The antibody Fv in question covers a patch of gibberellin regulated protein from Carya illinoinensis made up of the N-terminal loop, the helix that follows it, and a later stretch of loop and helix. All structures are computational models, and every statement about binding comes from a prediction rather than a measurement.

Target: MNLLCDCKGKCNYRCSKASRHKMCIRACNTCCSRCNCVPPGTSGNYEVCPCYWHMTTHGGRRKCP

Starting Fv: VH: QVQLQQSGPDVVRPGVSVKISCKGSGYTFTSHLMHWVKQSHAKSLEWIGVIRPKKGVTKYNQKFKGKAAITVDKSSSTAYLELARLTSEDSAIYYCASEDQPEYKEYWGQGTSVTVSS VL: DIVLTQSPATLSVTPGDSVSLSCRASQTVSLYLHWYQQKSHESPRLLIKYAKILDSGIPSRFSGSGSGTDFTLSINSVETEDFGMYFCQQTKNEEATFGAGTKLELK

Backbone model:
Amino acid sequence: MNLLCDCKGKCNYRCSKASRHKMCIRACNTCCSRCNCVPPGTSGNYEVCPCYWHMTTHGGRRKCP
Amino acid sequence: QVQLQQSGPDVVRPGVSVKISCKGSGYTFTSHLMHWVKQSHAKSLEWIGVIRPKKGVTKYNQKFKGKAAITVDKSSSTAYLELARLTSEDSAIYYCASEDQPEYKEYWGQGTSVTVSS
Amino acid sequence: DIVLTQSPATLSVTPGDSVSLSCRASQTVSLYLHWYQQKSHESPRLLIKYAKILDSGIPSRFSGSGSGTDFTLSINSVETEDFGMYFCQQTKNEEATFGAGTKLELK
């Protein structure tokens, strides 16, 4: 649907300071593929991407980095 | 450093077409979106459209469908805006602007003046 | 189409004054509202992205607030290099619309 969204590039940037880089990349791309959005910056700013922000695991914890 | 160099000013007669170029340097050309923006005299900015150079996917402002065509030449790292069947309403400064989506950074060309003279 | 209405059209101030510029959208744009500065004979320059995030290199006297339909650009203690045009832009749904601009000028 959103041919202009670069999930791979956005997630590479989002996860660039993550200590668990491969896990961050996996989770970010999963969330972005569903939401077509990654919050700006390497952390925070979740309010820009509500779909991404509110995705949770089975335990109810926030899924997306 | 990222630079966008646009082609020089054009003065043209009504009814012809013009093609404006925007050459990008200092970055991987296919990694940024390329936007085109019109600024007419005493008027606000109007977004014309965008292209993703890697795949050639475009999206246009409805007002400019049939007027504007956005293309790229990846080998020369150059984007183009073609404006068809010019009228005095097309007289404006036209800007290219590249968008680095991951960081949401923008870089603007210097603008190209198009004057449609009868 | 989403219409952005900027007010006032012109704002005349003395350096050192603090000012607020308004941008109102005809329908919600969430946080997809950005602010640009354009000085005479220059290209536009991004100031604020996503309503409130300062672009890198922009002085901290600039700030943005708002969400949905009502947005404000604030300049704390205007400096002489701040005079020029200010535009808001929305990018909801990957399309873009600009407001008509506010001119900030010396009183």
């Amino acid at each position: 649907m959103n041919l202009l969204c670069d999930c791979k590039g956005k997630c590479n940037y989002r996860c660039s300071k993550a200590s668990r880089h491969k896990m961050c990349i996996r989770a970010c791309n999963t969330c972005c593929s569903r939401c077509n959005c990654v919050p700006p910056g390497t952390s925070g700013n979740y309010e820009v991407c509500p779909c991404y922000w509110h995705m949770t695991t089975h335990g109810g914890r926030r899924k997306c980095p | 450093q990222v630079q966008l160099q646009q082609s020089g000013p054009d003065v043209v007669r009504p009814g012809v077409s013009v093609k404006i170029s925007c050459k990008g340097s200092g970055y991987t050309f296919t990694s940024h979106l390329m936007h085109w923006v019109k600024q007419s005299h005493a008027k606000s900015l109007e977004w014309i459209g965008v292209i993703r150079p890697k795949k050639g996917v475009t999206k246009y402002n409805q007002k400019f469908k049939g007027k504007a065509a956005i293309t790229v030449d990846k080998s020369s790292s150059t984007a183009y805006l073609e404006l068809a069947r010019l009228t005095s309403e097309d007289s404006a400064i036209y800007y290219c602007a590249s968008e680095d989506q991951p960081e949401y950074k923008e870089y603007w060309g210097q603008g190209t003046s198009v004057t449609v003279s009868s | 189409d989403i219409v952005l209405t900027q007010s006032p059209a012109t704002l005349s101030v003395t350096p050192g004054d603090s000012v607020s510029l308004s941008c109102r959208a005809s329908q919600t744009v969430s946080l997809y509202l950005h602010w640009y500065q354009q000085k005479s004979h220059e290209s536009p320059r991004l100031l604020i992205k996503y309503a409130k995030i300062l672009d890198s290199g922009i002085p901290s006297r600039f700030s943005g607030s708002g969400s949905g339909t009502d947005f404000t650009l604030s300049i704390n203690s205007v400096e002489t290099e701040d005079f020029g045009m200010y535009f808001c832009q929305q990018t909801k749904n990957e399309e873009a619309t600009f407001g008509a601009g506010t001119k900030l000028e010396l009183k």

Numbering is sequential along each chain, not by an antibody scheme. Each round mutates the best design so far, the template, and is compared with it.

Round 1 pairs heavy-chain Arg52→Lys with light-chain Tyr32→Leu. The arginine lies against target Leu4 and hydrogen-bonds to the Leu3 and Leu4 backbone, while the tyrosine rests on target Val48 and bonds to its backbone. Computed binding goes down. Lysine keeps only the packing, and leucine hardly reaches Val48. The missing backbone bonds are a likely cause, though either mutation could be responsible.

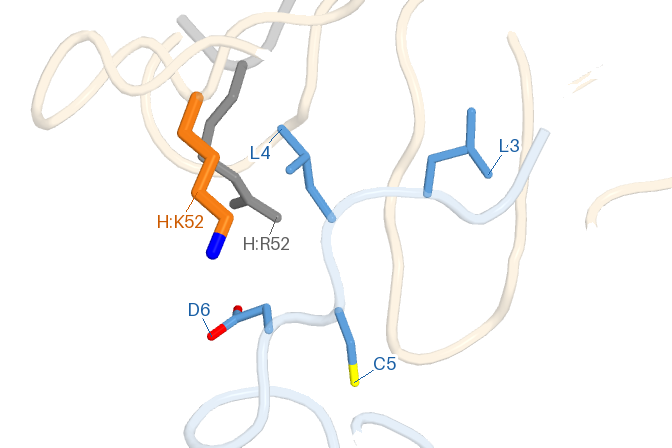
Heavy-chain Arg52→Lys beside target Leu3, Leu4 and Asp6, with the old side chain gray, the new one orange and target residues blue. Dashes in these pictures mark polar contacts in a single prediction; the text counts only contacts that most of the models share.

Round 2 tries heavy-chain Val57→Thr and light-chain Tyr50→Ser. The valine touches target Leu3, and the tyrosine covers target Pro40 and Val48. Computed binding goes down sharply, and the complex cannot be modelled reliably. Both replacements are more polar, which may suit these nonpolar partners poorly.

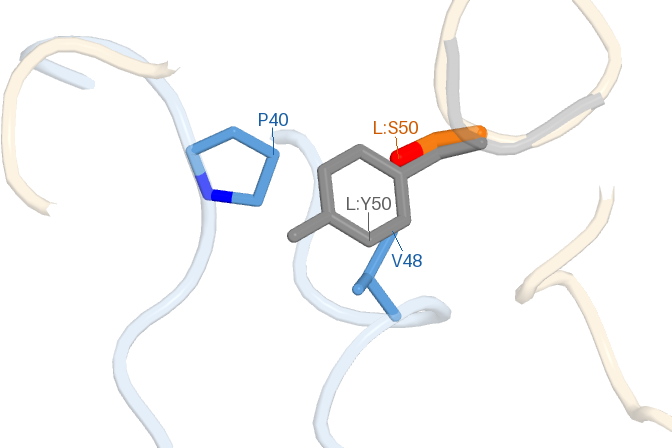
Light-chain Tyr50→Ser, overlaid on the template's pose, with target Pro40 and Val48.

In round 3, light-chain Tyr32→Asn and Glu94→Ser alter the Val48 contact and a glutamate that hydrogen-bonds to target Asn2 and touches Leu4. Computed binding drops. Asparagine finds no stable partner and serine only grazes Leu4, so both seem too short. A new salt bridge from light-chain Lys52 to target Glu47 does not make up the difference.

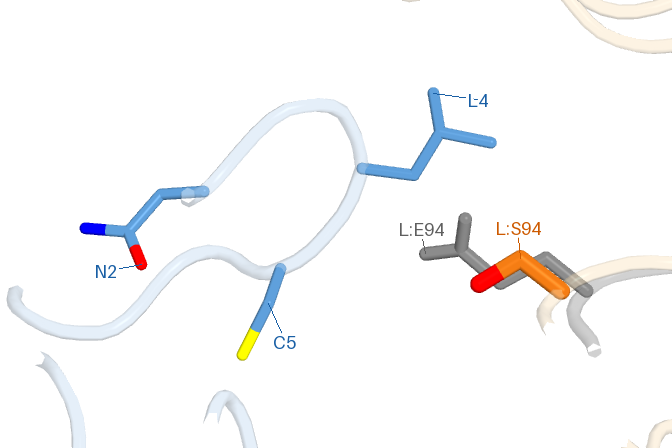
Light-chain Glu94→Ser near target Asn2, Leu4 and Cys5.

Round 4 combines heavy-chain Pro102→Thr with light-chain Ile53→Asp. The proline sits against Gly9, Lys10 and Tyr13 of the target helix, and the isoleucine against target Pro40 and Asn45. Computed binding falls a long way, leaving no trustworthy pose. A negative charge beside Pro40 and near Glu47 could be costly, but the threonine may contribute too.

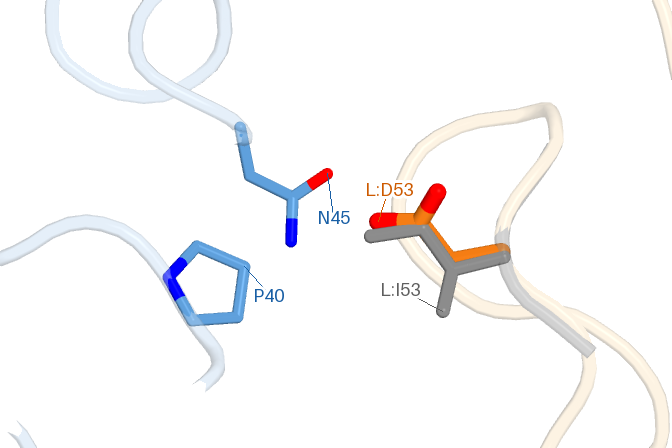
Light-chain Ile53→Asp, overlaid on the template's pose, with target Pro40 and Asn45.

Round 5 brings heavy-chain Leu33→Glu, at a residue that just brushes target Leu4, and light-chain Tyr32→Trp, over target Val48. Computed binding goes down. The pose shifts: glutamate bonds to the target's Leu3 and Leu4 backbone, and heavy-chain His35 reaches Met1 and Leu3, but heavy-chain Arg52 and Gln101 lose their bonds to Leu4. Tryptophan touches target Cys37 and Val48 without tyrosine's hydrogen bond. The new contacts apparently do not repay those lost.

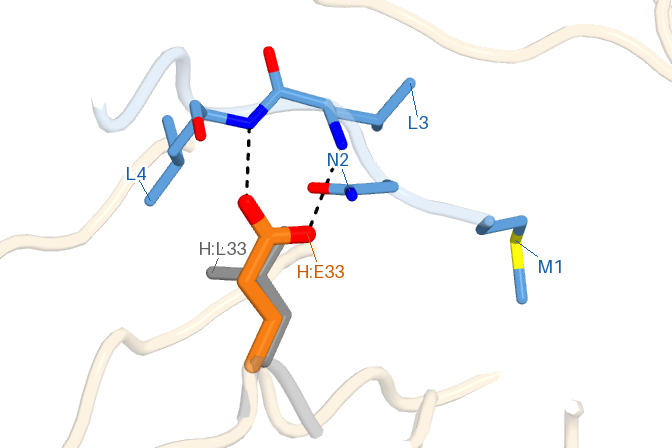
Heavy-chain Leu33→Glu alongside target Met1, Asn2, Leu3 and Leu4.

Round 6 makes one mutation, light-chain Leu31→Phe, where leucine contacts target Glu47 and Val48. The result is lower computed binding. The ring keeps both partners, and the light-chain Lys52 bridge to Glu47 appears, while heavy-chain Tyr104 takes over from Pro102 in packing against target Lys10. These contacts do not clearly explain the decline.

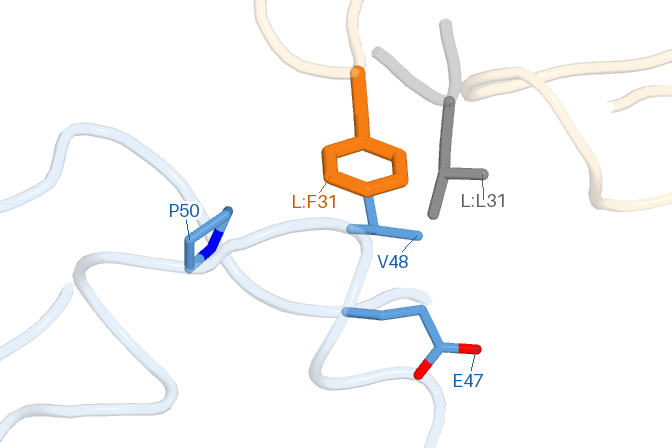
Light-chain Leu31→Phe with target Glu47, Val48 and Pro50.

Round 7 tests light-chain Ile53→Leu, next to target Pro40 and Asn45. Computed binding stays about level, and the template is unchanged. Leucine makes the same contacts, suggesting that a similar nonpolar side chain will serve. The light-chain Lys52 bridge to target Glu47 forms here too, with no evident benefit.

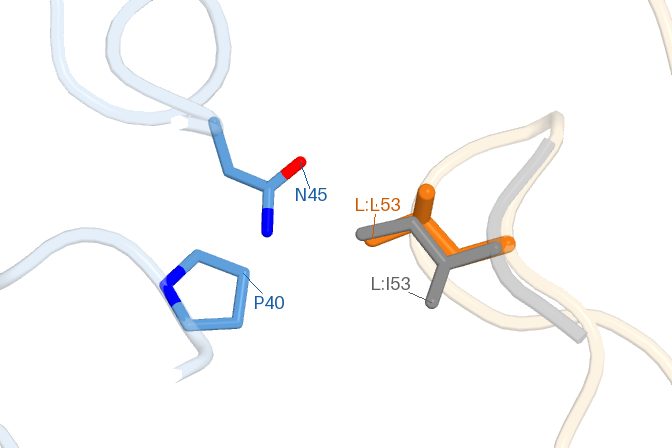
Light-chain Ile53→Leu with target Pro40 and Asn45.

Round 8 joins heavy-chain Val57→Ile, on target Leu3, with heavy-chain Pro102→Gly, facing target Gly9, Lys10 and Tyr13. Computed binding goes up, and both mutations enter the template. Isoleucine still meets Leu3, while glycine makes only faint contact with the helix. An extra methyl group may improve packing, or glycine may let CDR-H3 settle more easily; this round cannot separate the two.

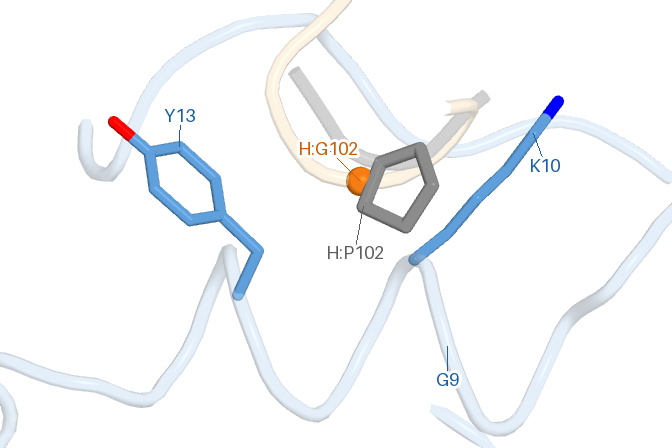
Heavy-chain Pro102→Gly facing target Gly9, Lys10 and Tyr13.

Round 9 is light-chain Tyr50→Phe, removing the hydroxyl from the ring over target Pro40 and Val48. Computed binding rises, so phenylalanine is carried forward. It keeps both contacts, and light-chain Ile53 picks up packing against Pro40 relative to the previous template. The hydroxyl had no hydrogen bond to the target, so a plain ring probably suits this nonpolar spot better.

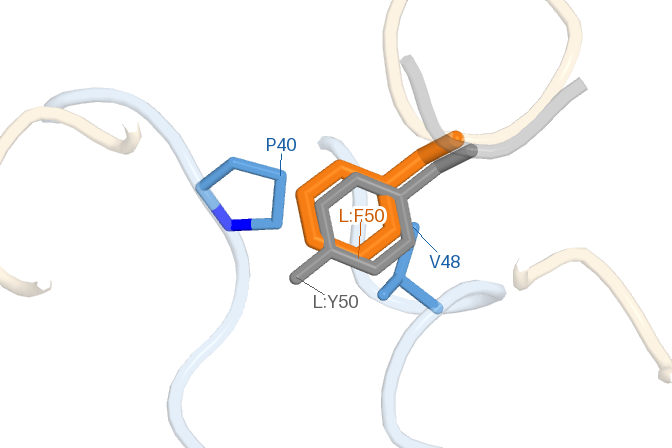
Light-chain Tyr50→Phe over target Pro40 and Val48.

In round 10, heavy-chain Tyr104→Arg replaces a residue that, in this template, hydrogen-bonds to target Lys10 and the Val38 backbone and leans on Pro40. Computed binding goes down. Arginine holds no lasting contact with the target, perhaps because it lacks the ring and brings positive charge near Lys10.

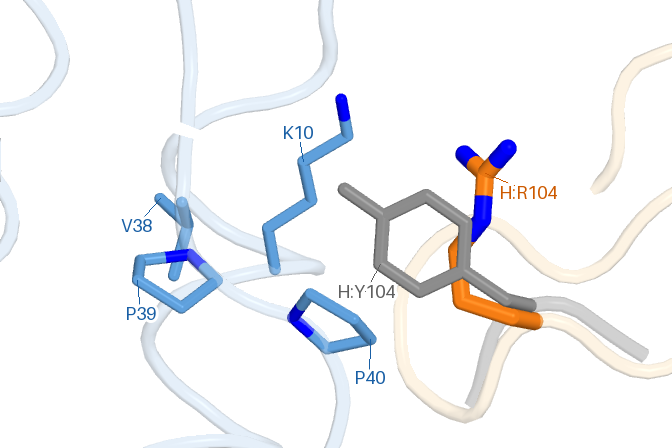
Heavy-chain Tyr104→Arg among target Lys10, Val38, Pro39 and Pro40.

Round 11 changes heavy-chain Val50→Met and Glu103→Leu, which touch target Leu4 and Tyr13 respectively. Computed binding goes down steeply, with no dependable model of the complex. Methionine might crowd Leu4, or leucine might be a poor substitute for the polar glutamate.

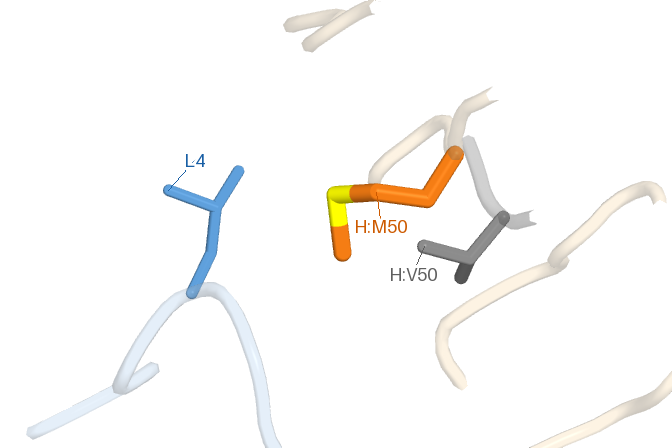
Heavy-chain Val50→Met next to target Leu4.

Round 12 shortens an acid with light-chain Glu94→Asp. The glutamate now touches target Asn2 and Leu4 and hydrogen-bonds to Asn2. Computed binding is essentially unchanged, so the template keeps glutamate. Aspartate preserves the hydrogen bond but loses the packing, which suggests the bond matters more.

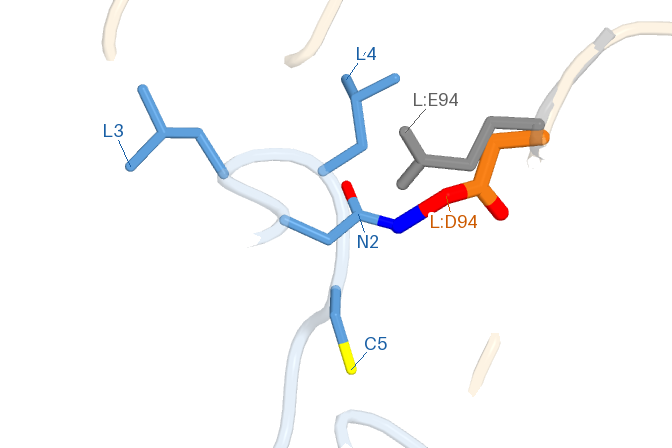
Light-chain Glu94→Asp near target Asn2, Leu3 and Leu4.

Round 13 enlarges two residues in only light contact: heavy-chain Leu33→Phe by target Leu4, and heavy-chain Gly102→Ile by the target helix. A large fall in computed binding follows, and the pose is uncertain. Either site may lack room. Like threonine in round 4, isoleucine puts a β-branched side chain at 102, but neither is tested alone.

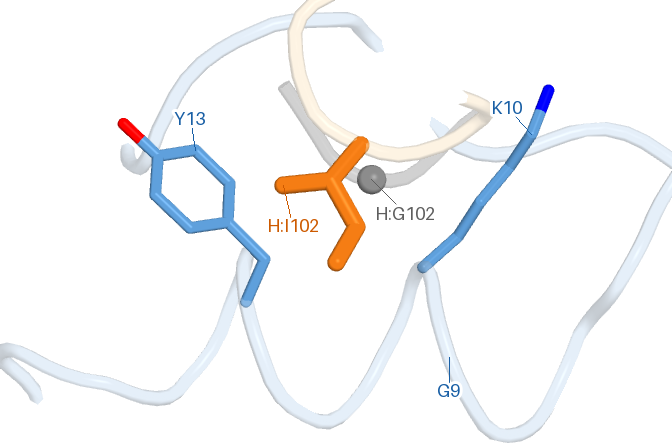
Heavy-chain Gly102→Ile facing target Gly9, Lys10 and Tyr13.

Round 14 couples heavy-chain Ile57→Leu, on target Leu3, with light-chain Ile53→Thr, on target Pro40 and Asn45. Computed binding goes far down. Leucine still touches Leu3, and heavy-chain Arg52 regains a bond to the Leu4 backbone, but threonine loses steady contact. That points toward light-chain position 53, without clearing the leucine.

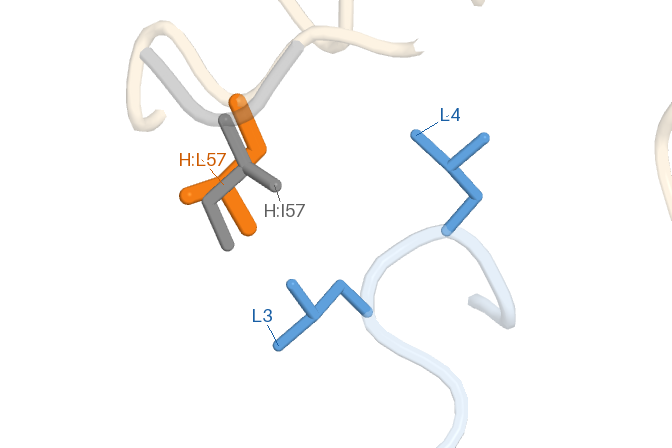
Heavy-chain Ile57→Leu beside target Leu3 and Leu4.

Round 15 combines heavy-chain Gly56→Asp and Glu106→Ile, both without stable target contacts, with light-chain Glu94→Asp at target Asn2 and Leu4. Computed binding goes up, and all three join the template. Asp94 bonds to Asn2 and touches Leu4, the other two remain off the target, and heavy-chain Tyr104 loses its hold on target Val38 and Pro40. The contacts do not explain the gain. Since Asp94 alone was neutral, the heavy-chain mutations may act indirectly, through loop shape or charge.

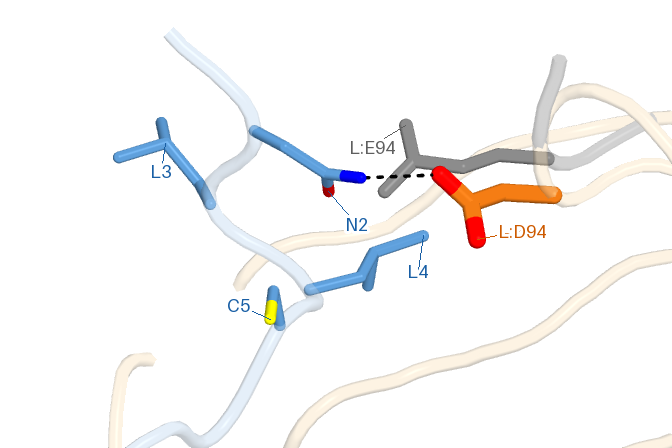
Light-chain Glu94→Asp with target Asn2, Leu3, Leu4 and Cys5.

Round 16 introduces light-chain Ile53→Arg against target Pro40 and Asn45. Computed binding drops sharply. Arginine hydrogen-bonds to Asn45 and forms a salt bridge with Glu47, while heavy-chain Gly102 and Glu103 gain bonds to target Gly41 and Tyr13. However, position 53 no longer covers Pro40, and that nonpolar contact may be worth more than the added polar ones.

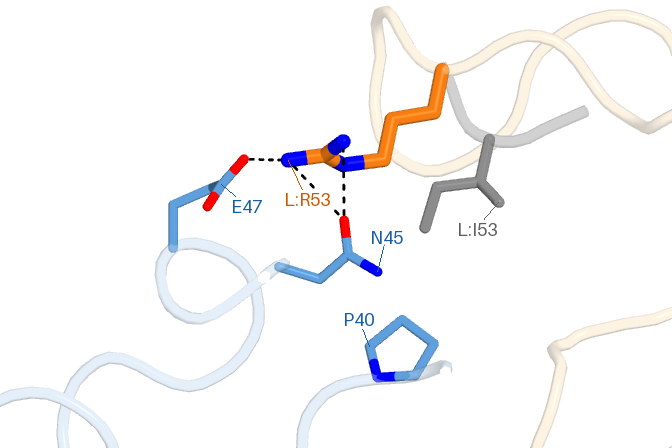
Light-chain Ile53→Arg with target Pro40, Asn45 and Glu47.

Round 17 makes heavy-chain Ile57→Tyr, on target Leu3, and heavy-chain Glu103→Gly, on target Tyr13. Computed binding goes down heavily, and no reliable pose emerges. Tyrosine may be too bulky beside Leu3, while glycine leaves no side chain to meet Tyr13.

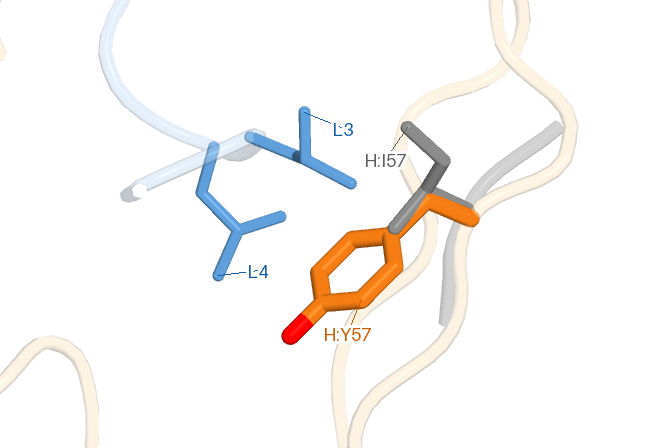
Heavy-chain Ile57→Tyr, overlaid on the template's pose, with target Leu3 and Leu4.

The best design is the round 15 template, carrying heavy-chain Gly56→Asp, Val57→Ile, Pro102→Gly and Glu106→Ile, plus light-chain Tyr50→Phe and Glu94→Asp. Its predicted binding is far better than the starting design's, and its interface is modelled with confidence.

Final Fv: VH: QVQLQQSGPDVVRPGVSVKISCKGSGYTFTSHLMHWVKQSHAKSLEWIGVIRPKKDITKYNQKFKGKAAITVDKSSSTAYLELARLTSEDSAIYYCASEDQGEYKIYWGQGTSVTVSS VL: DIVLTQSPATLSVTPGDSVSLSCRASQTVSLYLHWYQQKSHESPRLLIKFAKILDSGIPSRFSGSGSGTDFTLSINSVETEDFGMYFCQQTKNDEATFGAGTKLELK

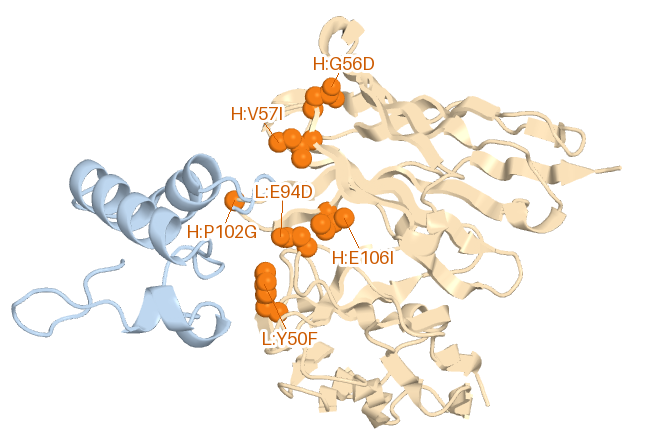
The whole final complex, with the target pale blue, the binder pale orange and side chains that differ from the start as orange spheres.

At the target's N-terminal loop, the predictions favor compact nonpolar packing on Leu3 and Leu4, from heavy-chain Ile57 and Val50, with heavy-chain Lys59 also against Leu4. Hydrogen bonds surround this packing. Heavy-chain Arg52 bonds to the Leu3 backbone and forms a salt bridge with Asp6, heavy-chain Gln101 bonds to the Leu4 and Asp6 backbone, and an acid at light-chain 94 holds Asn2. Along the target helix, the favored combination is heavy-chain Gly102, Glu103 against Tyr13, and tyrosine rather than arginine at 104.

Around target Pro40 and Val48, the models prefer light-chain Phe50, isoleucine or leucine at 53, Leu31 rather than phenylalanine, and Tyr32 with its backbone hydrogen bond. They argue against polar or charged residues at light-chain 53, and against trading nonpolar packing for a salt bridge to Glu47. Bulkier residues at heavy-chain 33, 50 and 102, or tyrosine at 57, also look risky, though that evidence comes only from paired mutations.